The binder covers a mostly helical surface of a repressor from Enterobacterales, where charged side chains surround small hydrophobic patches and loops form the rim.

Target sequence: MNMSEKIRAIRKAEGLTQVKFCEISGLALSTLKNYEGGHAEPGLQAILQLTKSQRFEKYTLWLMTDKTAPESGQIAPGCAHSGQGSKDSGLSERNVG

Starting antibody Fv: VH: QVQLVQSGAEVKKPGASVKVSCKASGYTFTNYFIHWVRQAPGQGLEWMGRIQTGDGITKYAPRLQDRVTMTRDTSTSTVYMELSSLRSEDTAVYYCARDDGTDGSPAYWGQGTTVTVSS VL: DVVMTQSPLSLPVTLGQPASISCKSSQSVVDSFGFTYLNWFQQRPGQSPRRLIYELSNRDSGVPDRFSGSGSGTDFTLKISRVEAEDVGVYYCMQSRHTPFTFGQGTRLEIK

This is the structural model for those sequences.
């Protein structure tokens, strides 16, 4: 799975529009749209900008390694909204992290 | 309020080109994709492509990529779609549409521009 | 290209009754995280299309809650719980997972 898909999954798990995600992370909106549109892959500087953000630092381990450490506050983003039976779906807060 | 206002109807002969404009207002122009979608008379919808207004990067439907050009002018907040080598089957209503920053799909639509190609 | 197939193509419905429109994709429109890039549009006579549903089941702002989207894999459904006169028009599903984005053929909803 590529880095662009991971970044989009983080944004969606946080319940953020692209504009709001960029306001928080500091990424340029045109840059994020190129990532999510499949026109470019994130480079190291974009990844560092994201993982240095207080809001998104909890995804750093997963973003880089696919691993989590929930006891240390390092998580993966939740699944898509279409499922039932997930604690991260339905009427639950999208930003629970 | 987000508004997309398109240029007026066009009548063209086969082999000619048409350039349709889409003037955006009510938001930061450079922040969103603009899609172009067309609809032949009595027919369904066909996605033609999109342009990222911030840097001008485009993605075209492969079926049209040799004939379609999308551009933007950030000073006038206007997107253009040009279709060349027109054929009668290009007769359609042409829509511009903006995404809303959720999934990239077209959320806000212009009023449409009728392009008629007839000999 | 992903082919989107709608059924029925024509749907006469009595006011106040439910309506259901099926859409099937020739390929998966689900990403590796389970997000489904399936959208529904309404086009009233003489008007531009209007997005109703994005990402399978999320209603756009201002869309009545009698509209709901669901499905899984390649099979998707738009439901209208109680059809009103203003619901007359053509409904399109569209996938936005793979370029080129593709629409179904449309389902014409009429009041009988």
């Amino acid at each position: 799975m590529n880095m662009s898909e991971k970044i989009r999954a983080i944004r969606k798990a946080e319940g953020l529009t692209q504009v709001k995600f960029c306001e928080i992370s500091g990424l340029a909106l045109s840059t994020l749209k190129n990532y999510e549109g499949g026109h470019a892959e994130p480079g190291l500087q974009a990844i560092l900008q994201l993982t240095k953000s207080q809001r998104f630092e909890k995804y750093t381990l997963w973003l880089m390694t696919d691993k989590t450490a929930p006891e240390s506050g390092q998580i993966a983003p939740g699944c898509a909204h279409s499922g039932q039976g997930s604690k991260d779906s339905g009427l639950s807060e999208r930003n629970v992290g | 309020q987000v508004q997309l206002v398109q240029s007026g109807a066009e009548v063209k002969k086969p082999g000619a080109s048409v350039k349709v404009s889409c003037k955006a207002s009510g938001y930061t122009f450079t922040n969103y994709f603009i899609h172009w979608v067309r609809q032949a008379p009595g027919q369904g919808l066909e996605w033609m492509g999109r342009i990222q207004t911030g840097d001008g990067i485009t993605k075209y439907a492969p079926r049209l990529q040799d004939r379609v050009t999308m551009t933007r002018d950030t000073s006038t907040s206007t997107v253009y779609m040009e279709l060349s080598s027109l054929r009668s089957e290009d007769t359609a209503v042409y829509y511009c549409a903006r995404d809303d920053g959720t999934d990239g799909s077209p959320a806000y639509w212009g009023q449409g521009t009728t392009v008629t190609v007839s000999s | 290209d992903v082919v989107m197939t709608q059924s029925p193509l024509s749907l006469p419905v009595t006011l106040g009754q439910p309506a259901s429109i099926s859409c099937k994709s020739s390929q998966s429109v689900v990403d590796s995280f389970g997000f489904t890039y399936l959208n529904w549009f309404q086009q009233r006579p003489g008007q531009s299309p209007r997005r109703l549903i994005y990402e399978l089941s999320n209603r756009d702002s201002g869309v009545p809650d009698r509209f709901s989207g669901s499905g899984s894999g390649t099979d998707f459904t738009l439901k209208i719980s109680r059809v009103e006169a203003e619901d007359v028009g053509v409904y399109y599903c569209m996938q936005s997972r793979h370029t080129p984005f593709t629409f179904g053929q449309g389902t014409r909803l009429e009041i009988k």

All structures and binding changes here come from computation, and none is confirmed by measurement. Numbering runs sequentially along each chain. Each variant is built on and compared with the template, the best design so far.

## Heavy-chain 99, light-chain 33 and 34

What does heavy-chain D99W + light-chain F33K + G34N do?

It ranks worse. In the template, D99 forms a salt bridge with target K33, light-chain F33 lies against target M1, E5, K6, A9 and W62, and G34 grazes target A80. The variant has no reliable structure, and no single substitution can be blamed.

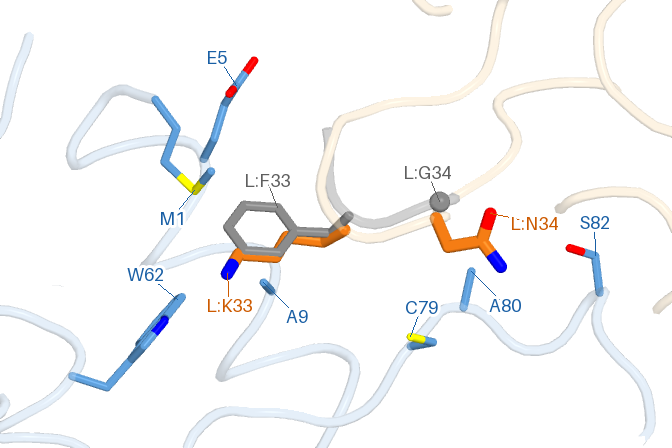
Light-chain F33K + G34N overlaid on the template pose near target A9, W62 and A80, with old side chains gray, new ones orange and target residues blue. Each close-up shows one of several predicted models, with close polar atoms joined by dashes; some don't hold up in repeat predictions, and the text doesn't count them.

## Heavy-chain 99

How does heavy-chain D99K fare?

Predicted binding is far weaker. This CDR-H3 substitution replaces the acid paired with target K33 by another positive charge. Losing the salt bridge probably hurts and repulsion may add to it, though the new arrangement is uncertain.

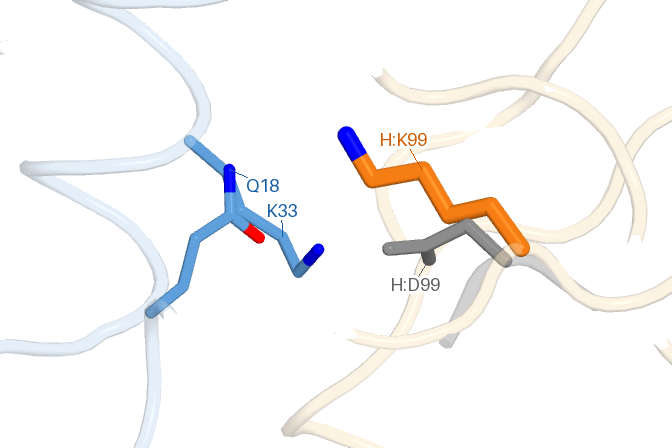
Heavy-chain D99K overlaid on the template pose beside target Q18 and K33.

## CDR-H3 with CDR-L1

What about heavy-chain D99Y + light-chain F33H + G34I?

It scores far below the template, with no dependable structure. Tyrosine lacks the charge to pair with target K33, histidine brings polarity toward target A9 and W62, and isoleucine adds bulk near target A80. Any of these could contribute.

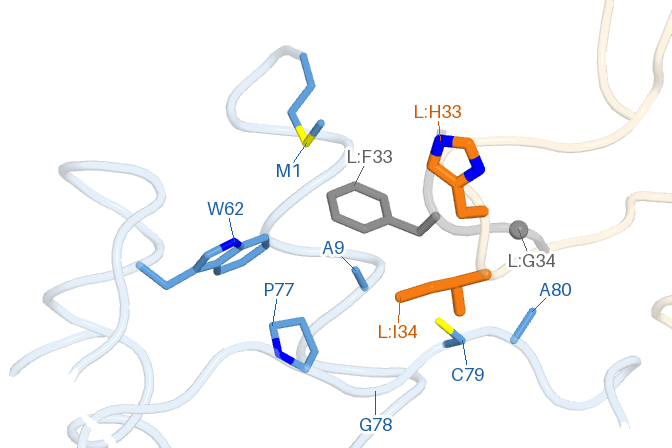
Light-chain F33H + G34I overlaid on the template pose near target A9, W62 and A80.

## Light-chain 56

What follows from light-chain L56W?

Predicted binding is reduced. The CDR-L2 leucine rests against target loop residue S82. Tryptophan may be too large there, but its placement is unresolved.

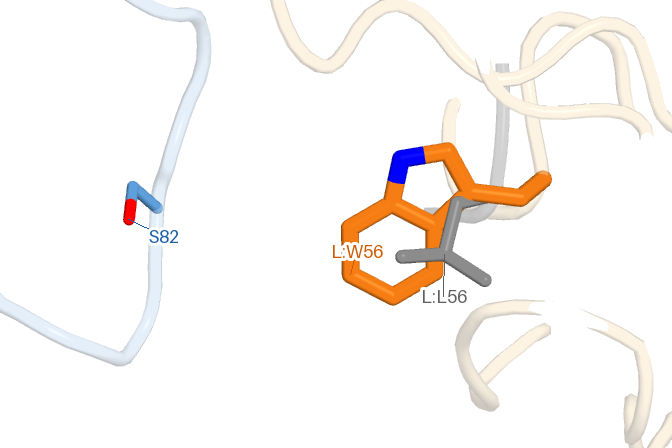
Light-chain L56W beside target S82.

## Heavy-chain 101

Where does heavy-chain G101Y rank?

It ranks far worse. The backbone of this CDR-H3 glycine hydrogen-bonds to target R11 and the backbone of target Q18. A large ring plausibly obstructs that close approach, although no reliable structure shows how.

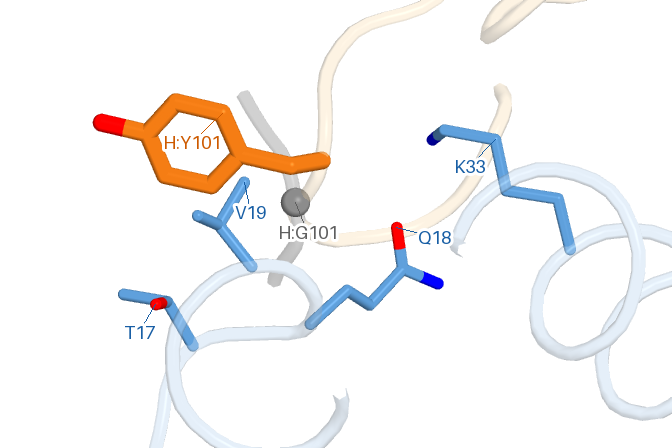
Heavy-chain G101Y near target T17, Q18, V19 and K33.

## Heavy-chain 57

What is the effect of heavy-chain I57F?

Predicted binding is essentially unchanged, so I57 stays. Either side chain in CDR-H2 lies against target H39. The binder shifts: light-chain Y37 gains contact with target K12, while heavy-chain R50 and K59 lose contacts with target H39, and light-chain S32 loses its hydrogen bond to target E5.

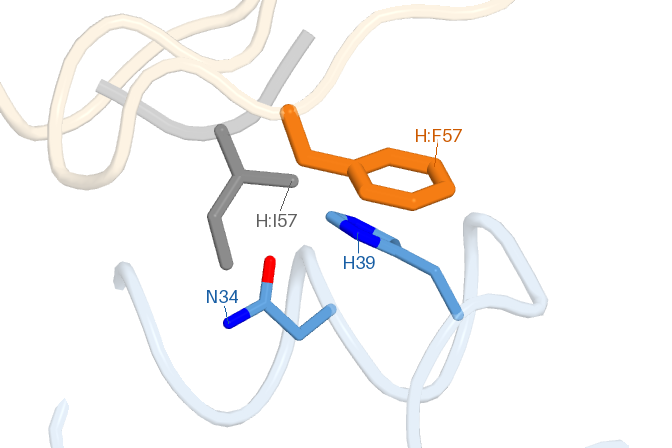
Heavy-chain I57F beside target N34 and H39.

## Heavy-chain 31

How does heavy-chain N31T compare?

It is predicted to destabilize the complex greatly. The CDR-H1 asparagine touches target L29. Threonine branches nearer the backbone and may fit poorly, but without a trustworthy structure the size of the loss is unexplained.

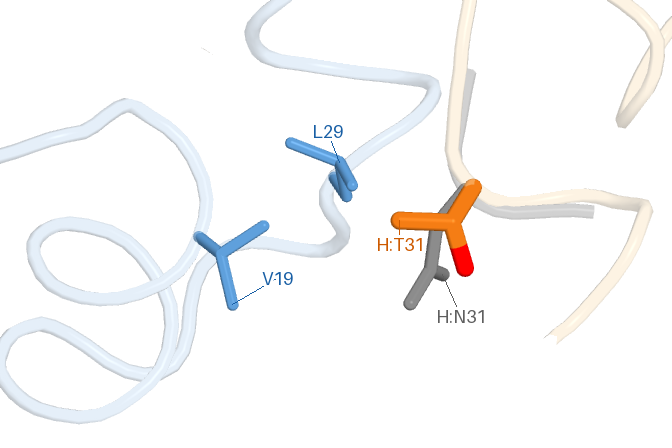
Heavy-chain N31T near target V19 and L29.

## Heavy-chain 33 and 52, light-chain 54

What happens with heavy-chain F33Y + Q52Y + light-chain Y54L?

The variant ranks better and becomes the template. Y52 in CDR-H2 trades a hydrogen bond to the backbone of target S30 for broader packing across target L29, S30 and K33. Y33 keeps a ring against target K33, while framework position 54 makes no lasting contact either way.

Heavy-chain N31 gains contact with target V19, but heavy-chain R50 and D55 lose hydrogen bonds. Wider coverage of the helix may explain the gain, though no substitution is isolated.

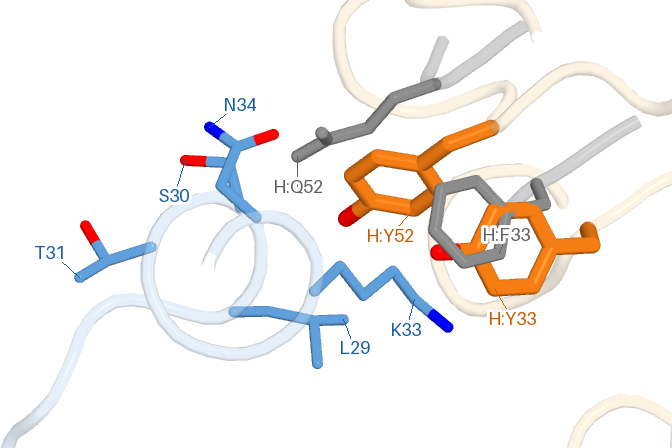
Heavy-chain Q52Y + F33Y near target L29, S30 and K33.

## Heavy-chain 101 again

What does heavy-chain G101L do?

It scores below the template. Leucine keeps the backbone bond to target Q18 and reaches target V19, but the binder shifts and heavy-chain N31 loses that same valine. Hydrogen bonds gained by heavy-chain Y33 and R50 apparently do not compensate.

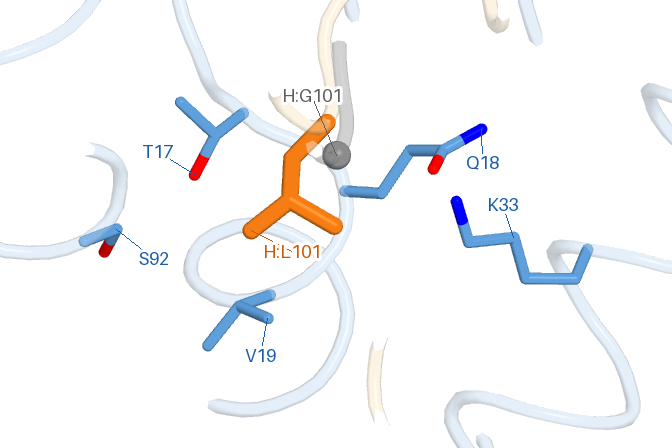
Heavy-chain G101L near target Q18, V19 and K33.

## Heavy-chain 104

How does heavy-chain G104I fare?

Predicted binding is stronger, and the substitution is carried forward. The CDR-H3 glycine has no steady contact, and isoleucine only brushes target G37. The benefit may be indirect: heavy-chain N31 and Y33 gain hydrogen bonds with target K33, and heavy-chain R50 regains one to the backbone of target G37.

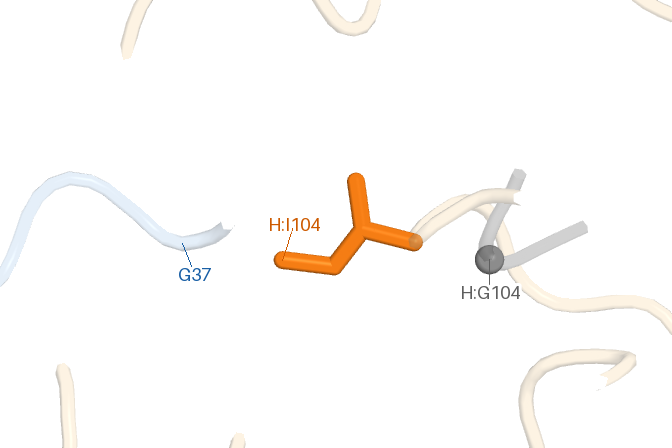
Heavy-chain G104I beside target G37.

## Heavy-chain 55, light-chain 32 and 37

What comes of heavy-chain D55L + light-chain S32R + Y37G?

It ranks far worse. The substitutions remove side chains that hydrogen-bond to target N34 (D55) and R8 (Y37), along with the ring covering that arginine. They also put a long side chain where S32 skims target M1 and E5. The structure is uncertain, and the effects cannot be separated.

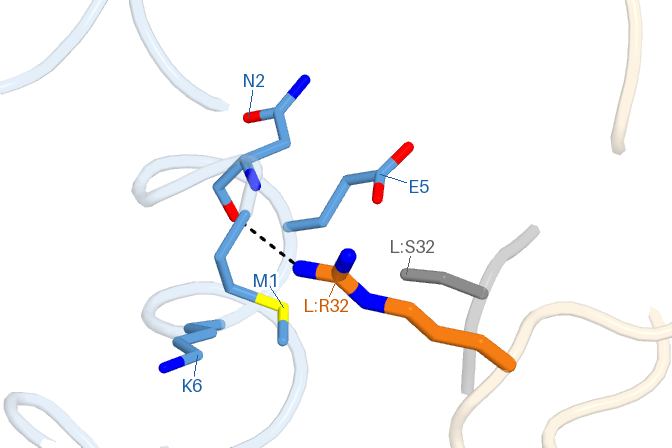
Light-chain S32R near target M1, N2, E5 and K6.

## Heavy-chain 50 and 101, light-chain 37

Where does heavy-chain R50S + G101N + light-chain Y37D land?

Predicted binding is much reduced. In a shifted complex, D37 forms a salt bridge with target R8, and N101 adds contacts with target V19 and K33. However, position 50 loses its hydrogen bonds to target G37 and H39, the ring over target R8 disappears, and heavy-chain N31 loses contacts. The losses seem to outweigh the additions.

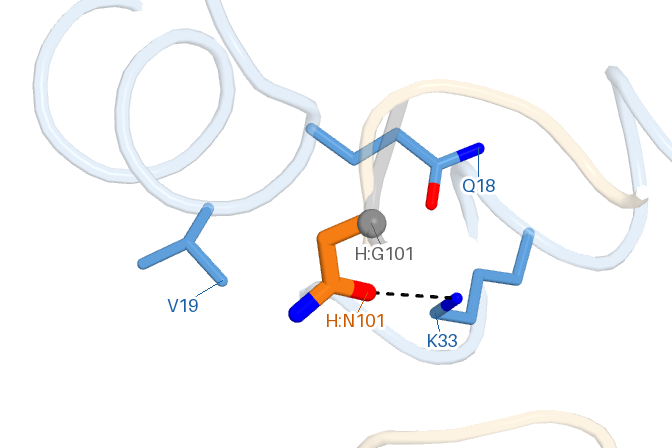
Heavy-chain G101N near target Q18, V19 and K33.

## Light-chain 33 and 37

What about light-chain F33V + Y37F?

It scores far above the template and replaces it. Within CDR-L1, the smaller valine still contacts target M1, E5, K6, A9 and W62, though the backbone bond to target A80 goes. F37 covers target R8 without tyrosine's hydrogen bond.

Heavy-chain D103 gains a salt bridge with target K12, and light-chain S32 bonds to the backbone of target N2. Together, the trimmed side chains may let the binder settle better against this helix.

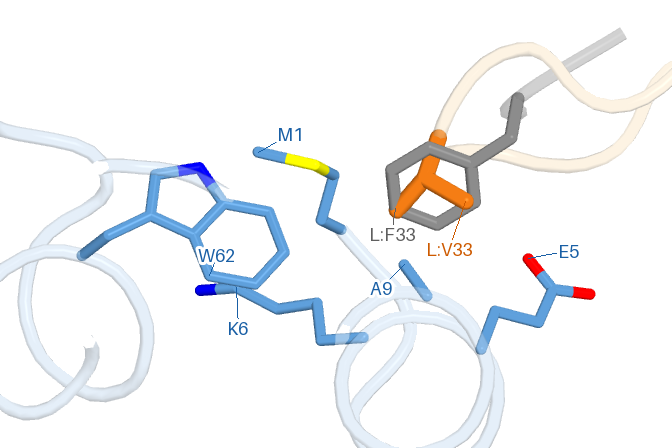
Light-chain F33V among target M1, E5, K6, A9 and W62.

## Heavy-chain 101, light-chain 32

How does heavy-chain G101L + light-chain S32H compare?

Predicted binding is far weaker. As before, the binder shifts and L101 contacts target V19 in place of heavy-chain N31. Histidine still touches target M1 but loses serine's hydrogen bonds to target N2 and E5, probably adding to the penalty.

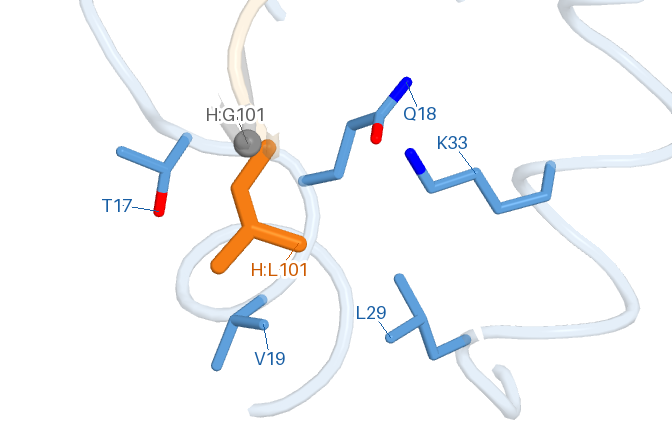
Heavy-chain G101L near target Q18, V19, L29 and K33.

## Light-chain 33

What does the reversal light-chain V33F do?

It ranks worse. Phenylalanine keeps most of valine's contacts but loses target M1, and light-chain S32 loses its bond to target N2. This single change indicates that valine itself contributes to the earlier paired gain.

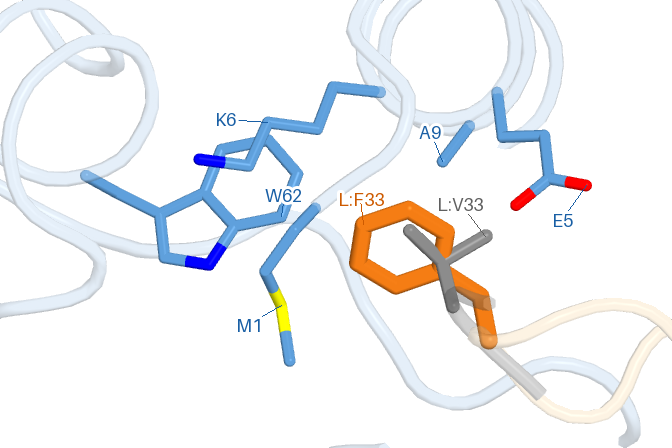
Light-chain V33F among target M1, E5, K6, A9 and W62.

## Heavy-chain 32, light-chain 33

What is the effect of heavy-chain Y32Q + light-chain V33L?

The pair is predicted to destabilize the complex severely. Y32 only grazes target K33 in the template, whereas V33 sits in the patch around target A9 and W62. The longer leucine may fit badly, but no reliable structure is available and losing the tyrosine could also matter.

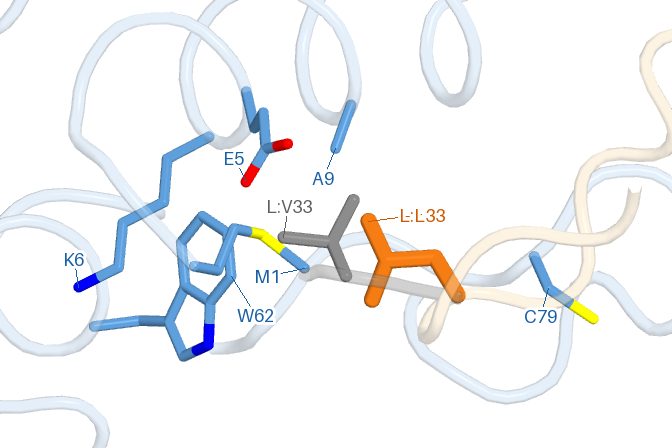
Light-chain V33L near target M1, A9 and W62.

## Heavy-chain 99, light-chain 32 and 34

What happens with heavy-chain D99I + light-chain S32G + G34L?

It scores far below the template, and its geometry is uncertain. The acid facing target K33 and the hydroxyl facing target E5 both go, while leucine adds bulk where glycine has no lasting contact. The result fits the other variants lacking D99, without isolating a cause.

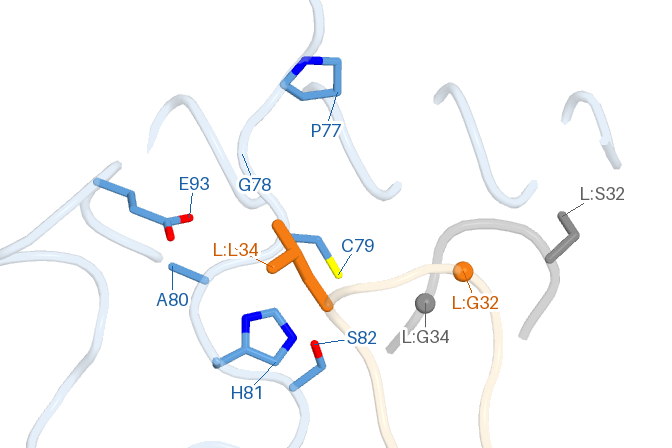
Light-chain S32G + G34L overlaid on the template pose near target C79, A80 and H81.

## What the target favors

The best design carries heavy-chain F33Y + Q52Y + G104I and light-chain F33V + Y37F + Y54L. It ranks far better than the start, and its interface is predicted with confidence.

Its sequence: VH: QVQLVQSGAEVKKPGASVKVSCKASGYTFTNYYIHWVRQAPGQGLEWMGRIYTGDGITKYAPRLQDRVTMTRDTSTSTVYMELSSLRSEDTAVYYCARDDGTDISPAYWGQGTTVTVSS VL: DVVMTQSPLSLPVTLGQPASISCKSSQSVVDSVGFTFLNWFQQRPGQSPRRLILELSNRDSGVPDRFSGSGSGTDFTLKISRVEAEDVGVYYCMQSRHTPFTFGQGTRLEIK

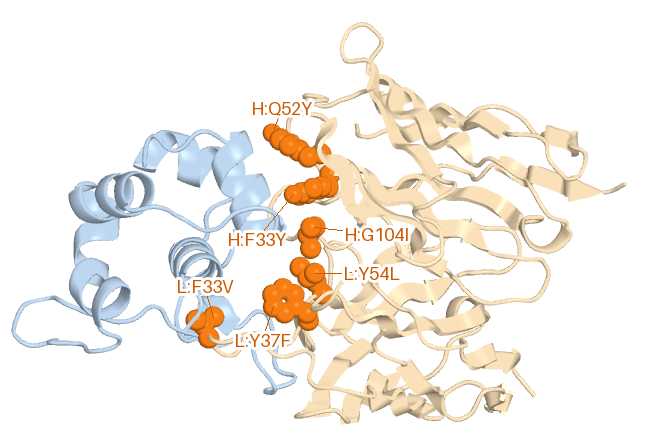
The whole final complex, with the target pale blue, the binder pale orange and side chains that differ from the start as orange spheres.

On the heavy chain, the predictions favor surrounding target K33 with an acid at 99, aromatic rings at 33 and 52, and asparagine at 31. They prefer glycine at 101, against the backbone of target Q18, but isoleucine over glycine at 104. Heavy-chain R50 and D55 supply hydrogen bonds, and position 57 accepts isoleucine or phenylalanine.

On the light chain, they favor a small hydrogen-bonding serine at 32, a compact hydrophobic valine at 33, and a ring at 37 over target R8. Complementary charges complete the modelled interface: heavy-chain D103 and light-chain E55 pair with target R8 and K12, and light-chain R97 with target E5.

The predictions argue against removing the acid at heavy-chain 99 or adding bulk at heavy-chain 101, light-chain 33 or light-chain 56. An added contact is not enough when it comes at the cost of the surrounding fit.